# A helical minibinder against cyanophage Pam3 gp18

Our target is the gp18 domain-containing baseplate plug protein of cyanophage Pam3. Its site combines strands and loops, with aromatic, aliphatic and polar side chains.

Target sequence: MSYYEIPLTTTPFDQKTFKLTLDGERNINILLKLRYYDLYELWVADVCDNSTGEELITGMPLVPGIDLLGQYAYLNIGSAQIVAVGPTAQEQPDNETLGSAWVLLWGDGS

Starting 66-residue binder: DEERAKRQMQEILQIFMRMGEMTGLPEFEELLNRLREIAEGEYSEEDREEFLRILREFLRVLRENN

Predicted complex (target, then binder):
Amino acid sequence: MSYYEIPLTTTPFDQKTFKLTLDGERNINILLKLRYYDLYELWVADVCDNSTGEELITGMPLVPGIDLLGQYAYLNIGSAQIVAVGPTAQEQPDNETLGSAWVLLWGDGS
Amino acid sequence: DEERAKRQMQEILQIFMRMGEMTGLPEFEELLNRLREIAEGEYSEEDREEFLRILREFLRVLRENN
């Protein structure tokens, strides 16, 4: 099992591309499109296949305590989670802490 | 402003409706009904605050069932 930190920033409407090798043999090429709903204090990502441009997931809330990709096992793009880097009173990332106090991990899932 | 709050509310509702449908738990159905009722009504600041409280409750239930 391998998890990689996906570097994120709080830049509005930021896009992040990355490639990972899952299970030691399956390559994925992902484009994340990040958006923050400031009036509801919620970060959301759209997940796209960067090779084809196909949008795979429209609206993945970036919240802790769950496998963000758990309902999307059929896509075969691994597992992802949001985790706190240390003790915090916050329950989830906000527009100052995504990519710093709260990081996105993406990997094999098992 | 009020227009931004309404647009964000509608987009978030659609996101959470998809999550609730995938889980199938009755608790999620009740929470989604409450979210939808707020989104369909007249906007007020009290309603935005209630919508946010229900979202946080939804996420807490989701964590407890995972």

Every structure and outcome here is a model's prediction, untested by experiment. Each variant mutates the template, our best binder so far, which stays until something improves on it.

## Helix 1 along the site

We begin with leucine in place of Arg4 and glutamate in place of Ala5. The predicted effect is reduced engagement. Glu5 reaches target Leu39, but the salt bridge to target Asp38 disappears, as do binder Gln8's hydrogen bonds. Losing that polar network probably matters.

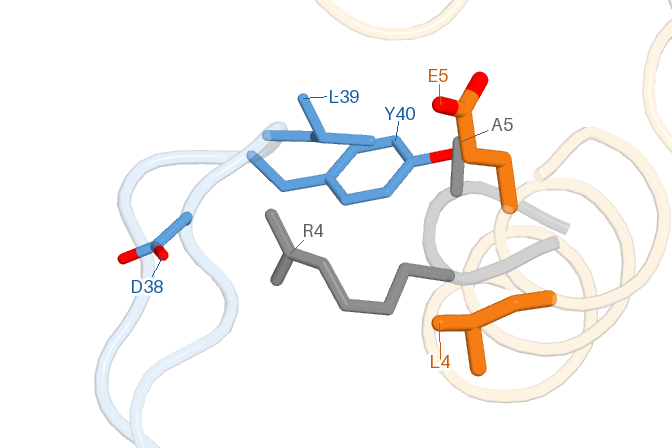
Leucine in place of Arg4 and glutamate in place of Ala5 near target Asp38, Leu39 and Tyr40, with old side chains gray, new ones orange and target residues blue. Here and below, any dashes link polar atoms that lie close in one sampled model; the description keeps to bonds found in a majority of the models.

For isoleucine in place of Met9 and phenylalanine in place of Ile12, the computed verdict is greatly reduced binding. Both keep their partners, so their contacts don't explain it. Perhaps a ring fits poorly among target Tyr37, Tyr40 and Leu42.

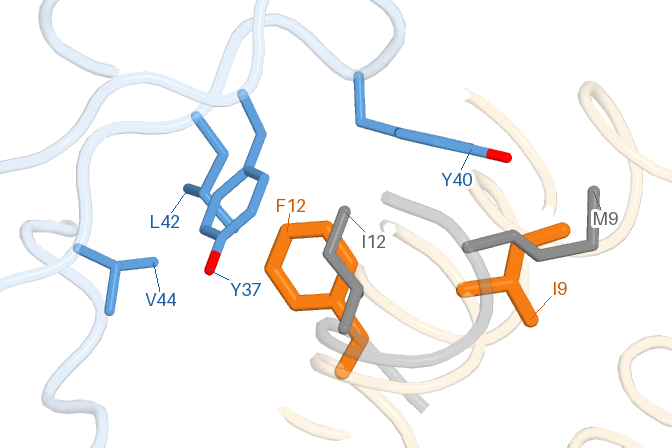
Isoleucine in place of Met9 and phenylalanine in place of Ile12, near target Tyr37, Tyr40 and Leu42.

Arginine in place of Thr23, with serine in place of Asn66, is expected to improve binding. Threonine only grazes target Gln71, whereas the longer arginine lies against it and hydrogen-bonds. That may outweigh serine's fainter contact with target Ile66. Both mutations enter the template.

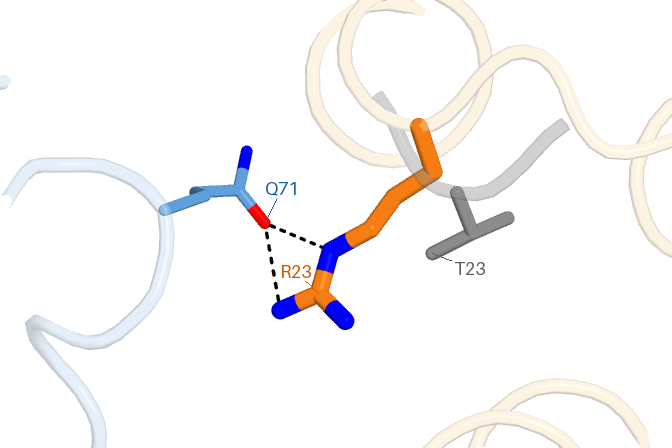
Arginine in place of Thr23, beside target Gln71.

Tyrosine in place of Ile12 and phenylalanine in place of Ile15 give a severely impaired binder in the prediction. The variant cannot be placed reliably, so its contacts are unknown. Both isoleucines rest on target Tyr37 and nearby hydrophobic residues, where rings may be too bulky.

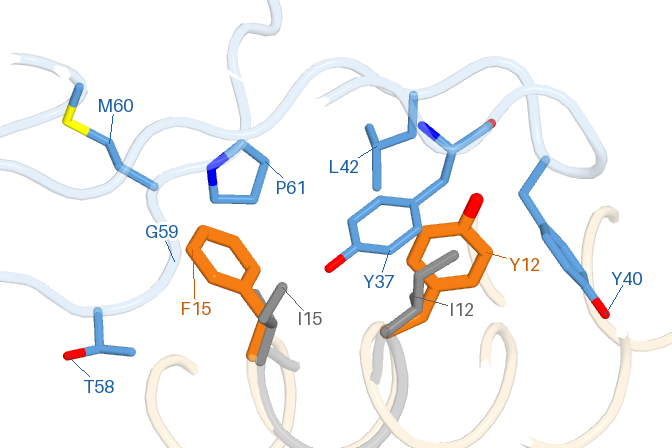
Tyrosine in place of Ile12 and phenylalanine in place of Ile15, overlaid on the template's pose near target Tyr37, Leu42 and Pro61.

## The target loops facing helices 1 and 3

Introduced into the template, phenylalanine in place of Gln8 and tryptophan in place of Arg63 produce a large predicted loss in binding. Again the placement is uncertain, but phenylalanine's side chain cannot reproduce glutamine's hydrogen bonds to target Asp38 and the Leu39 backbone.

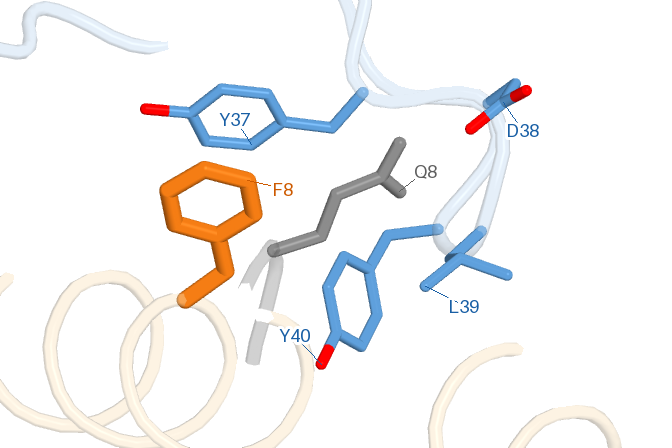
Phenylalanine in place of Gln8, near target Tyr37 through Tyr40.

If the binder takes serine in place of Met19 and isoleucine in place of Arg23, the complex is predicted to form less readily. Ser19 takes over hydrogen bonding to target Gln71, which Ile23 hardly reaches. That apparently cannot repay losing methionine's packing against target Pro61 along with arginine's contacts.

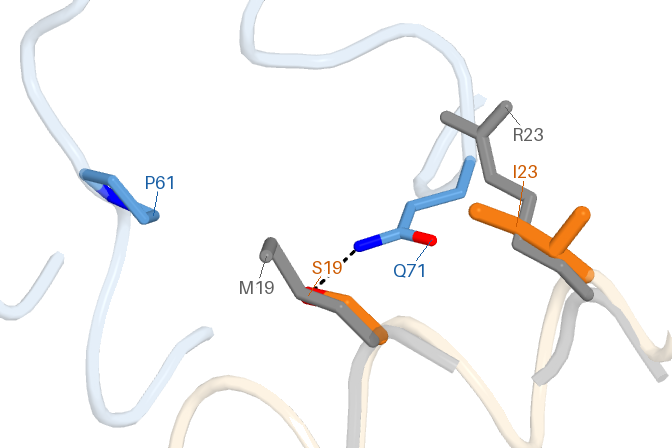
Serine in place of Met19 and isoleucine in place of Arg23, near target Pro61 and Gln71.

With arginine in place of Gln8 and isoleucine in place of Arg63, modelled engagement falls sharply. Ile63 still meets target Gly65 and Ile66, but Arg8 keeps only target Tyr37 and forms no salt bridge with Asp38 next door. Suspicion falls on position 8.

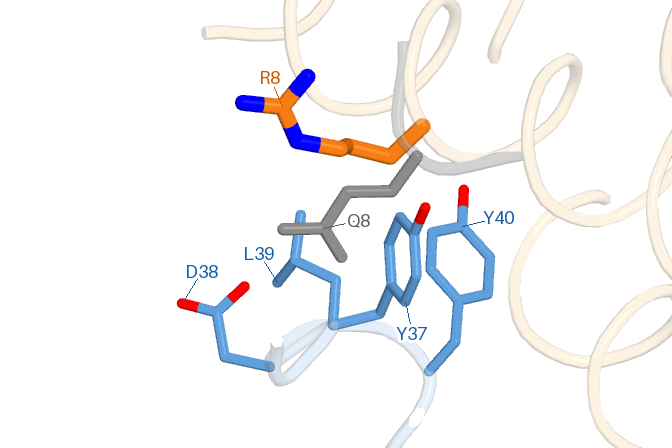
Arginine in place of Gln8, near target Tyr37 through Tyr40.

The verdict on methionine in place of Ala5 and phenylalanine in place of Ser66 is reduced predicted binding. Met5 adds contact with target Leu39, while Phe66 loses serine's light touch on target Ile66. An unpartnered hydrophobic ring may be the cost.

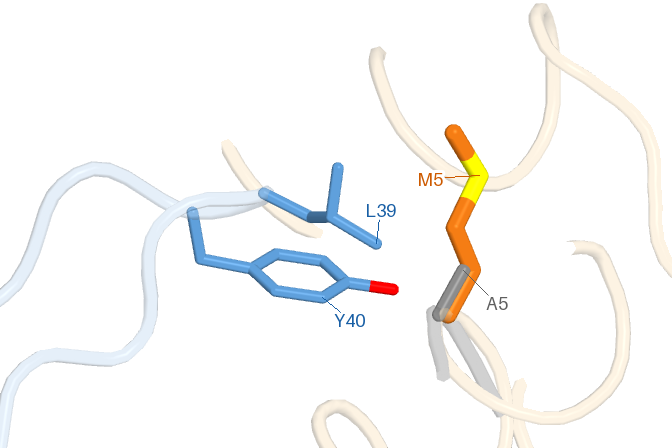
Methionine in place of Ala5, near target Leu39 and Tyr40.

Serine in place of Leu62, with asparagine in place of Arg63, is expected to weaken binding greatly. Position 62 trades packing on target Ile66 for a hydrogen bond to target Gln71, and position 63 loses target Gly65. Short polar side chains may cover this loop poorly.

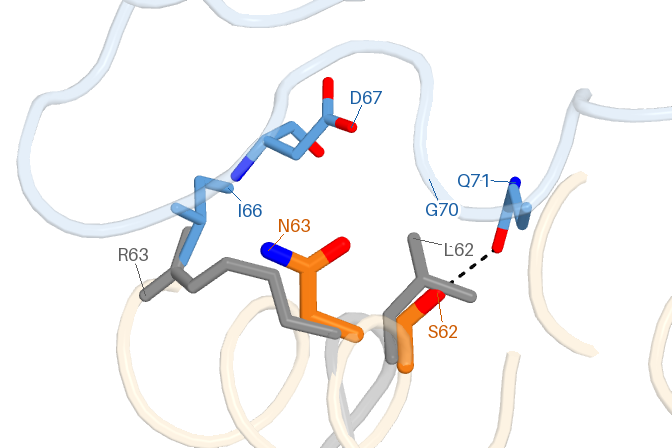
Serine in place of Leu62 and asparagine in place of Arg63 near target Ile66 and Gln71, with the template overlaid on the new pose.

## The loop around target Asp38

Glycine in place of Ala5 and arginine in place of Gln8 make a much poorer binder in the model. Glycine preserves the backbone hydrogen bond to target Tyr40, though it may loosen the helix. Arginine touches target Tyr37 and Tyr40 but again lacks glutamine's hydrogen bonds.

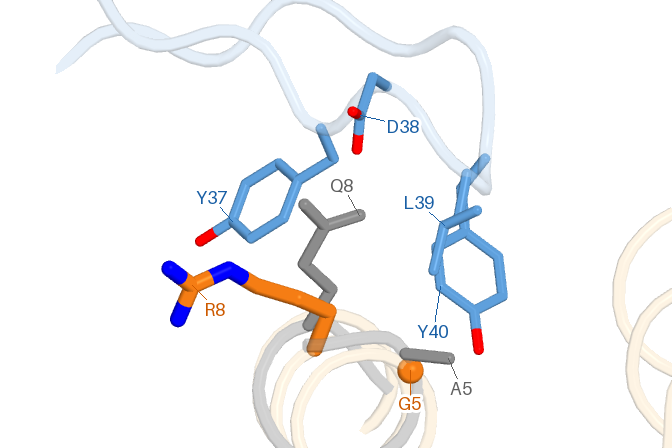
Glycine in place of Ala5 and arginine in place of Gln8, near target Tyr37 through Tyr40.

In the same template, valine in place of Ala5 and threonine in place of Gln8 produce a large computed loss. Valine gains target Leu39, but threonine retains only target Tyr37. Although polar, it seems too short to replace glutamine, and packing elsewhere thins too.

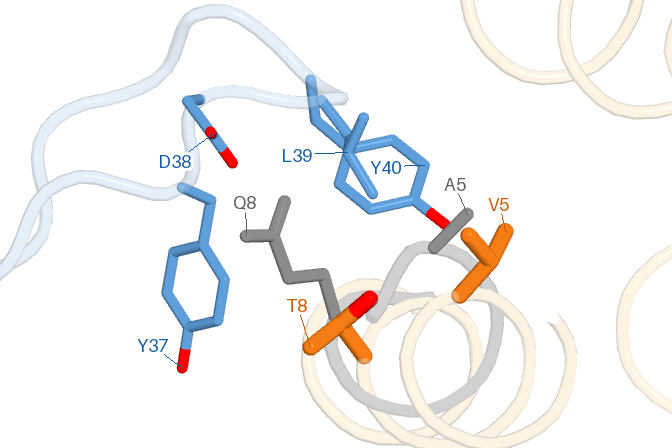
Valine in place of Ala5 and threonine in place of Gln8, near target Tyr37 through Tyr40.

## The middle of the interface and its rim

With glutamine in place of both Met19 and Leu55, the complex is predicted to form more readily. Gln19 keeps methionine's contact with target Pro61 and adds hydrogen bonds to the target's Gly59 backbone and Tyr72. Gln55 bonds to the backbone of target Tyr40, a residue leucine only brushes. These bonds plausibly outweigh contacts lost by binder Phe16, Leu59 and Leu62. Both glutamines join the template.

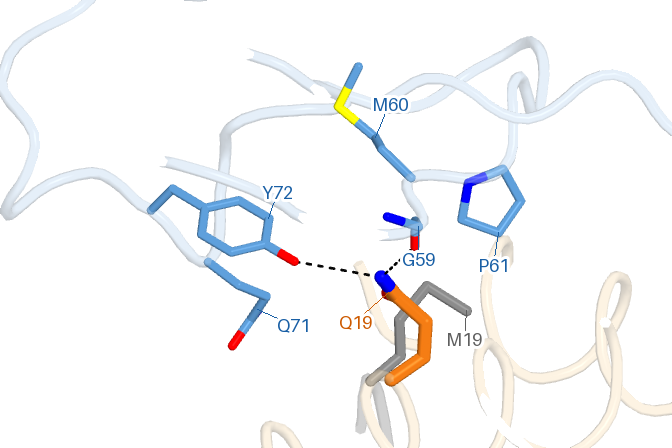
Glutamine in place of Met19, near target Gly59, Pro61 and Tyr72.

The modelled effect of lysine in place of both Arg4 and Met9 is reduced engagement. Lys4 preserves the salt bridge to target Asp38, and Lys9 still meets target Tyr40, but binder Ala5 loses its hydrogen bond there. Charge may suit position 9 less well than methionine does.

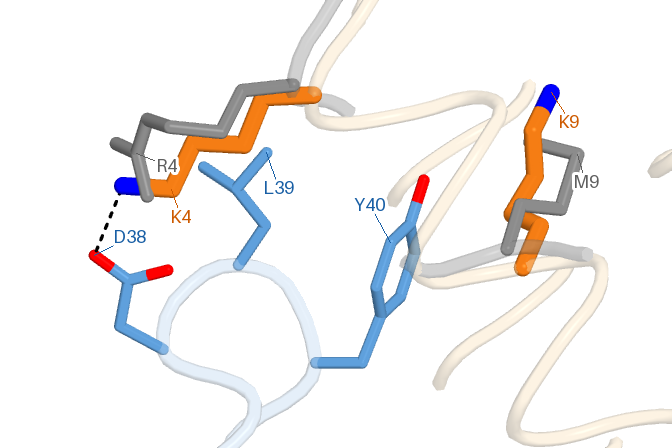
Lysine in place of Arg4 and Met9, near target Asp38, Leu39 and Tyr40.

For alanine in place of Gly20 and lysine in place of Leu52, the predicted verdict is essentially unchanged binding. Position 20 stays off the target. Lys52 keeps leucine's contact with target Tyr40 and adds a salt bridge to target Glu41, perhaps offset by the cost of shedding water. Neither mutation is kept.

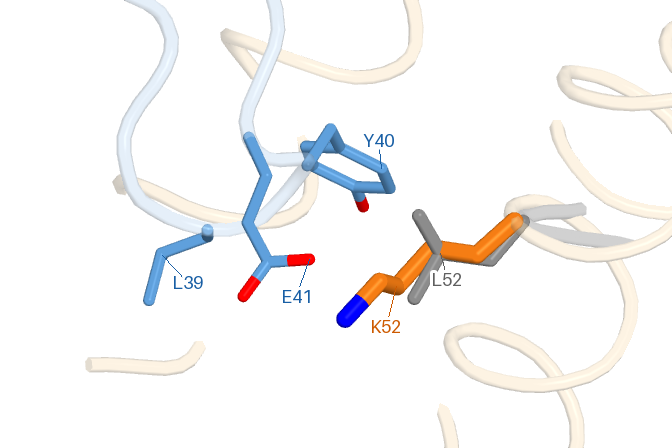
Lysine in place of Leu52, near target Tyr40 and Glu41.

Glutamate in place of Arg7, with alanine in place of Glu57, is expected to leave binding about as it is. Neither position has a lasting target contact before or after, which probably explains the indifference. The template stands.

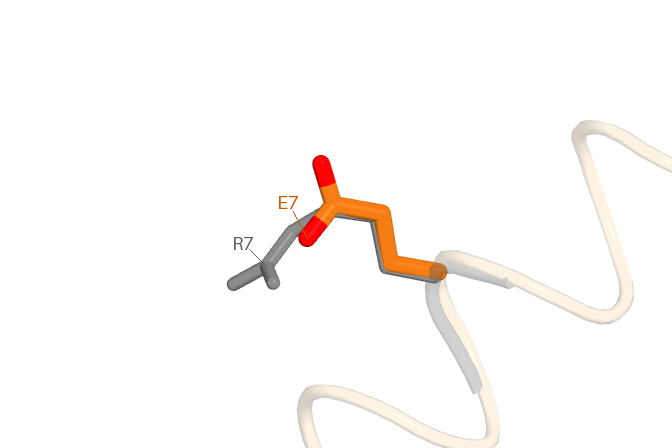
Glutamate in place of Arg7, with no target residue close enough to draw.

Tyrosine in place of Ala5 and tryptophan in place of Met22 yield a strongly impaired binder in the prediction. Tyr5 adds packing on target Leu39 and Tyr40, but binder Arg48 loses its hydrogen bond to that loop. Trp22 keeps target Gln71 and loses target Tyr72. Either ring may be too large.

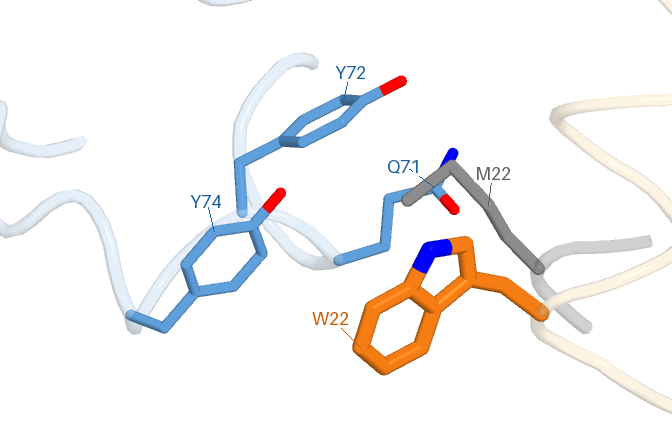
Tryptophan in place of Met22, near target Gln71, Tyr72 and Tyr74.

Introduced into the template, valine in place of Gln8 and leucine in place of Arg23 produce a large loss in predicted binding. Leucine lies against target Gln71, as arginine does in this template. Valine touches target Tyr37 and Tyr40 but forfeits both hydrogen bonds, the likelier cause.

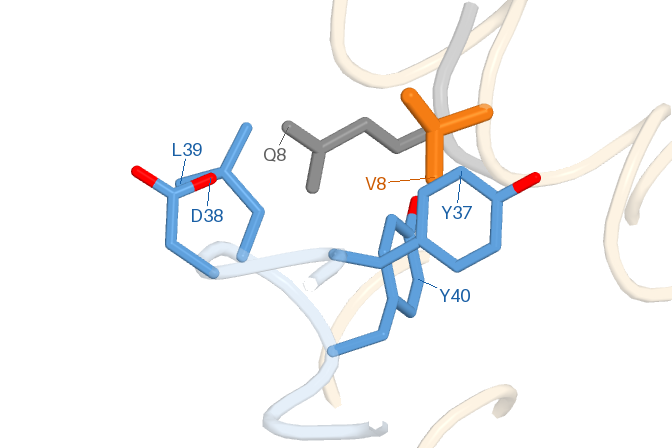
Valine in place of Gln8, near target Tyr37 through Tyr40.

## The whole interface

Our best design carries glutamine in place of Met19 and Leu55, arginine in place of Thr23 and serine in place of Asn66. It is predicted to bind far better than the start, with a confidently modelled interface.

Final sequence: DEERAKRQMQEILQIFMRQGEMRGLPEFEELLNRLREIAEGEYSEEDREEFLRIQREFLRVLRENS

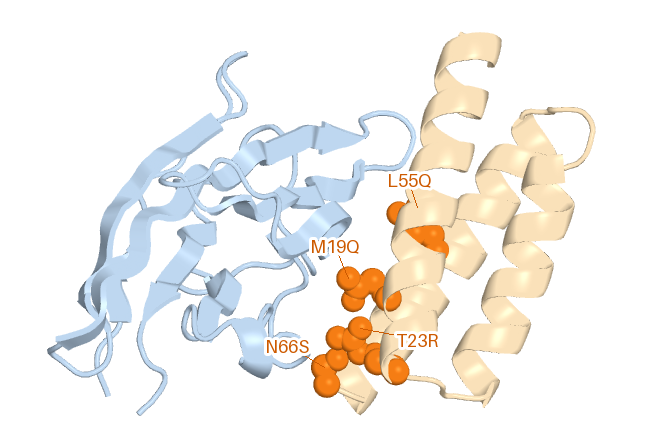
The final complex, with the target pale blue, the binder pale orange and the mutated side chains as orange spheres.

So what does this target want? At its Asp38 to Tyr40 loop, the predictions favor a polar network from binder Arg4, Gln8 and Arg48, with alanine at position 5. Every variant replacing Gln8 fares far worse, though each carries a second mutation. Across the target's strands, they favor aliphatic Ile12 and Ile15 on the binder, while binder Met9, Phe51 and Leu52 surround target Tyr40.

They also favor glutamines at binder positions 19 and 55, long enough to hydrogen-bond to the target's backbone, and flexible Met22 and Arg23 against target Gln71. These gains come from paired mutations, so individual credit remains uncertain.

The predictions argue against combinations that put aromatic rings at binder positions 5, 12, 15 or 22, shrink 62 and 63 to small polar residues, or sacrifice Gln8's hydrogen bonds.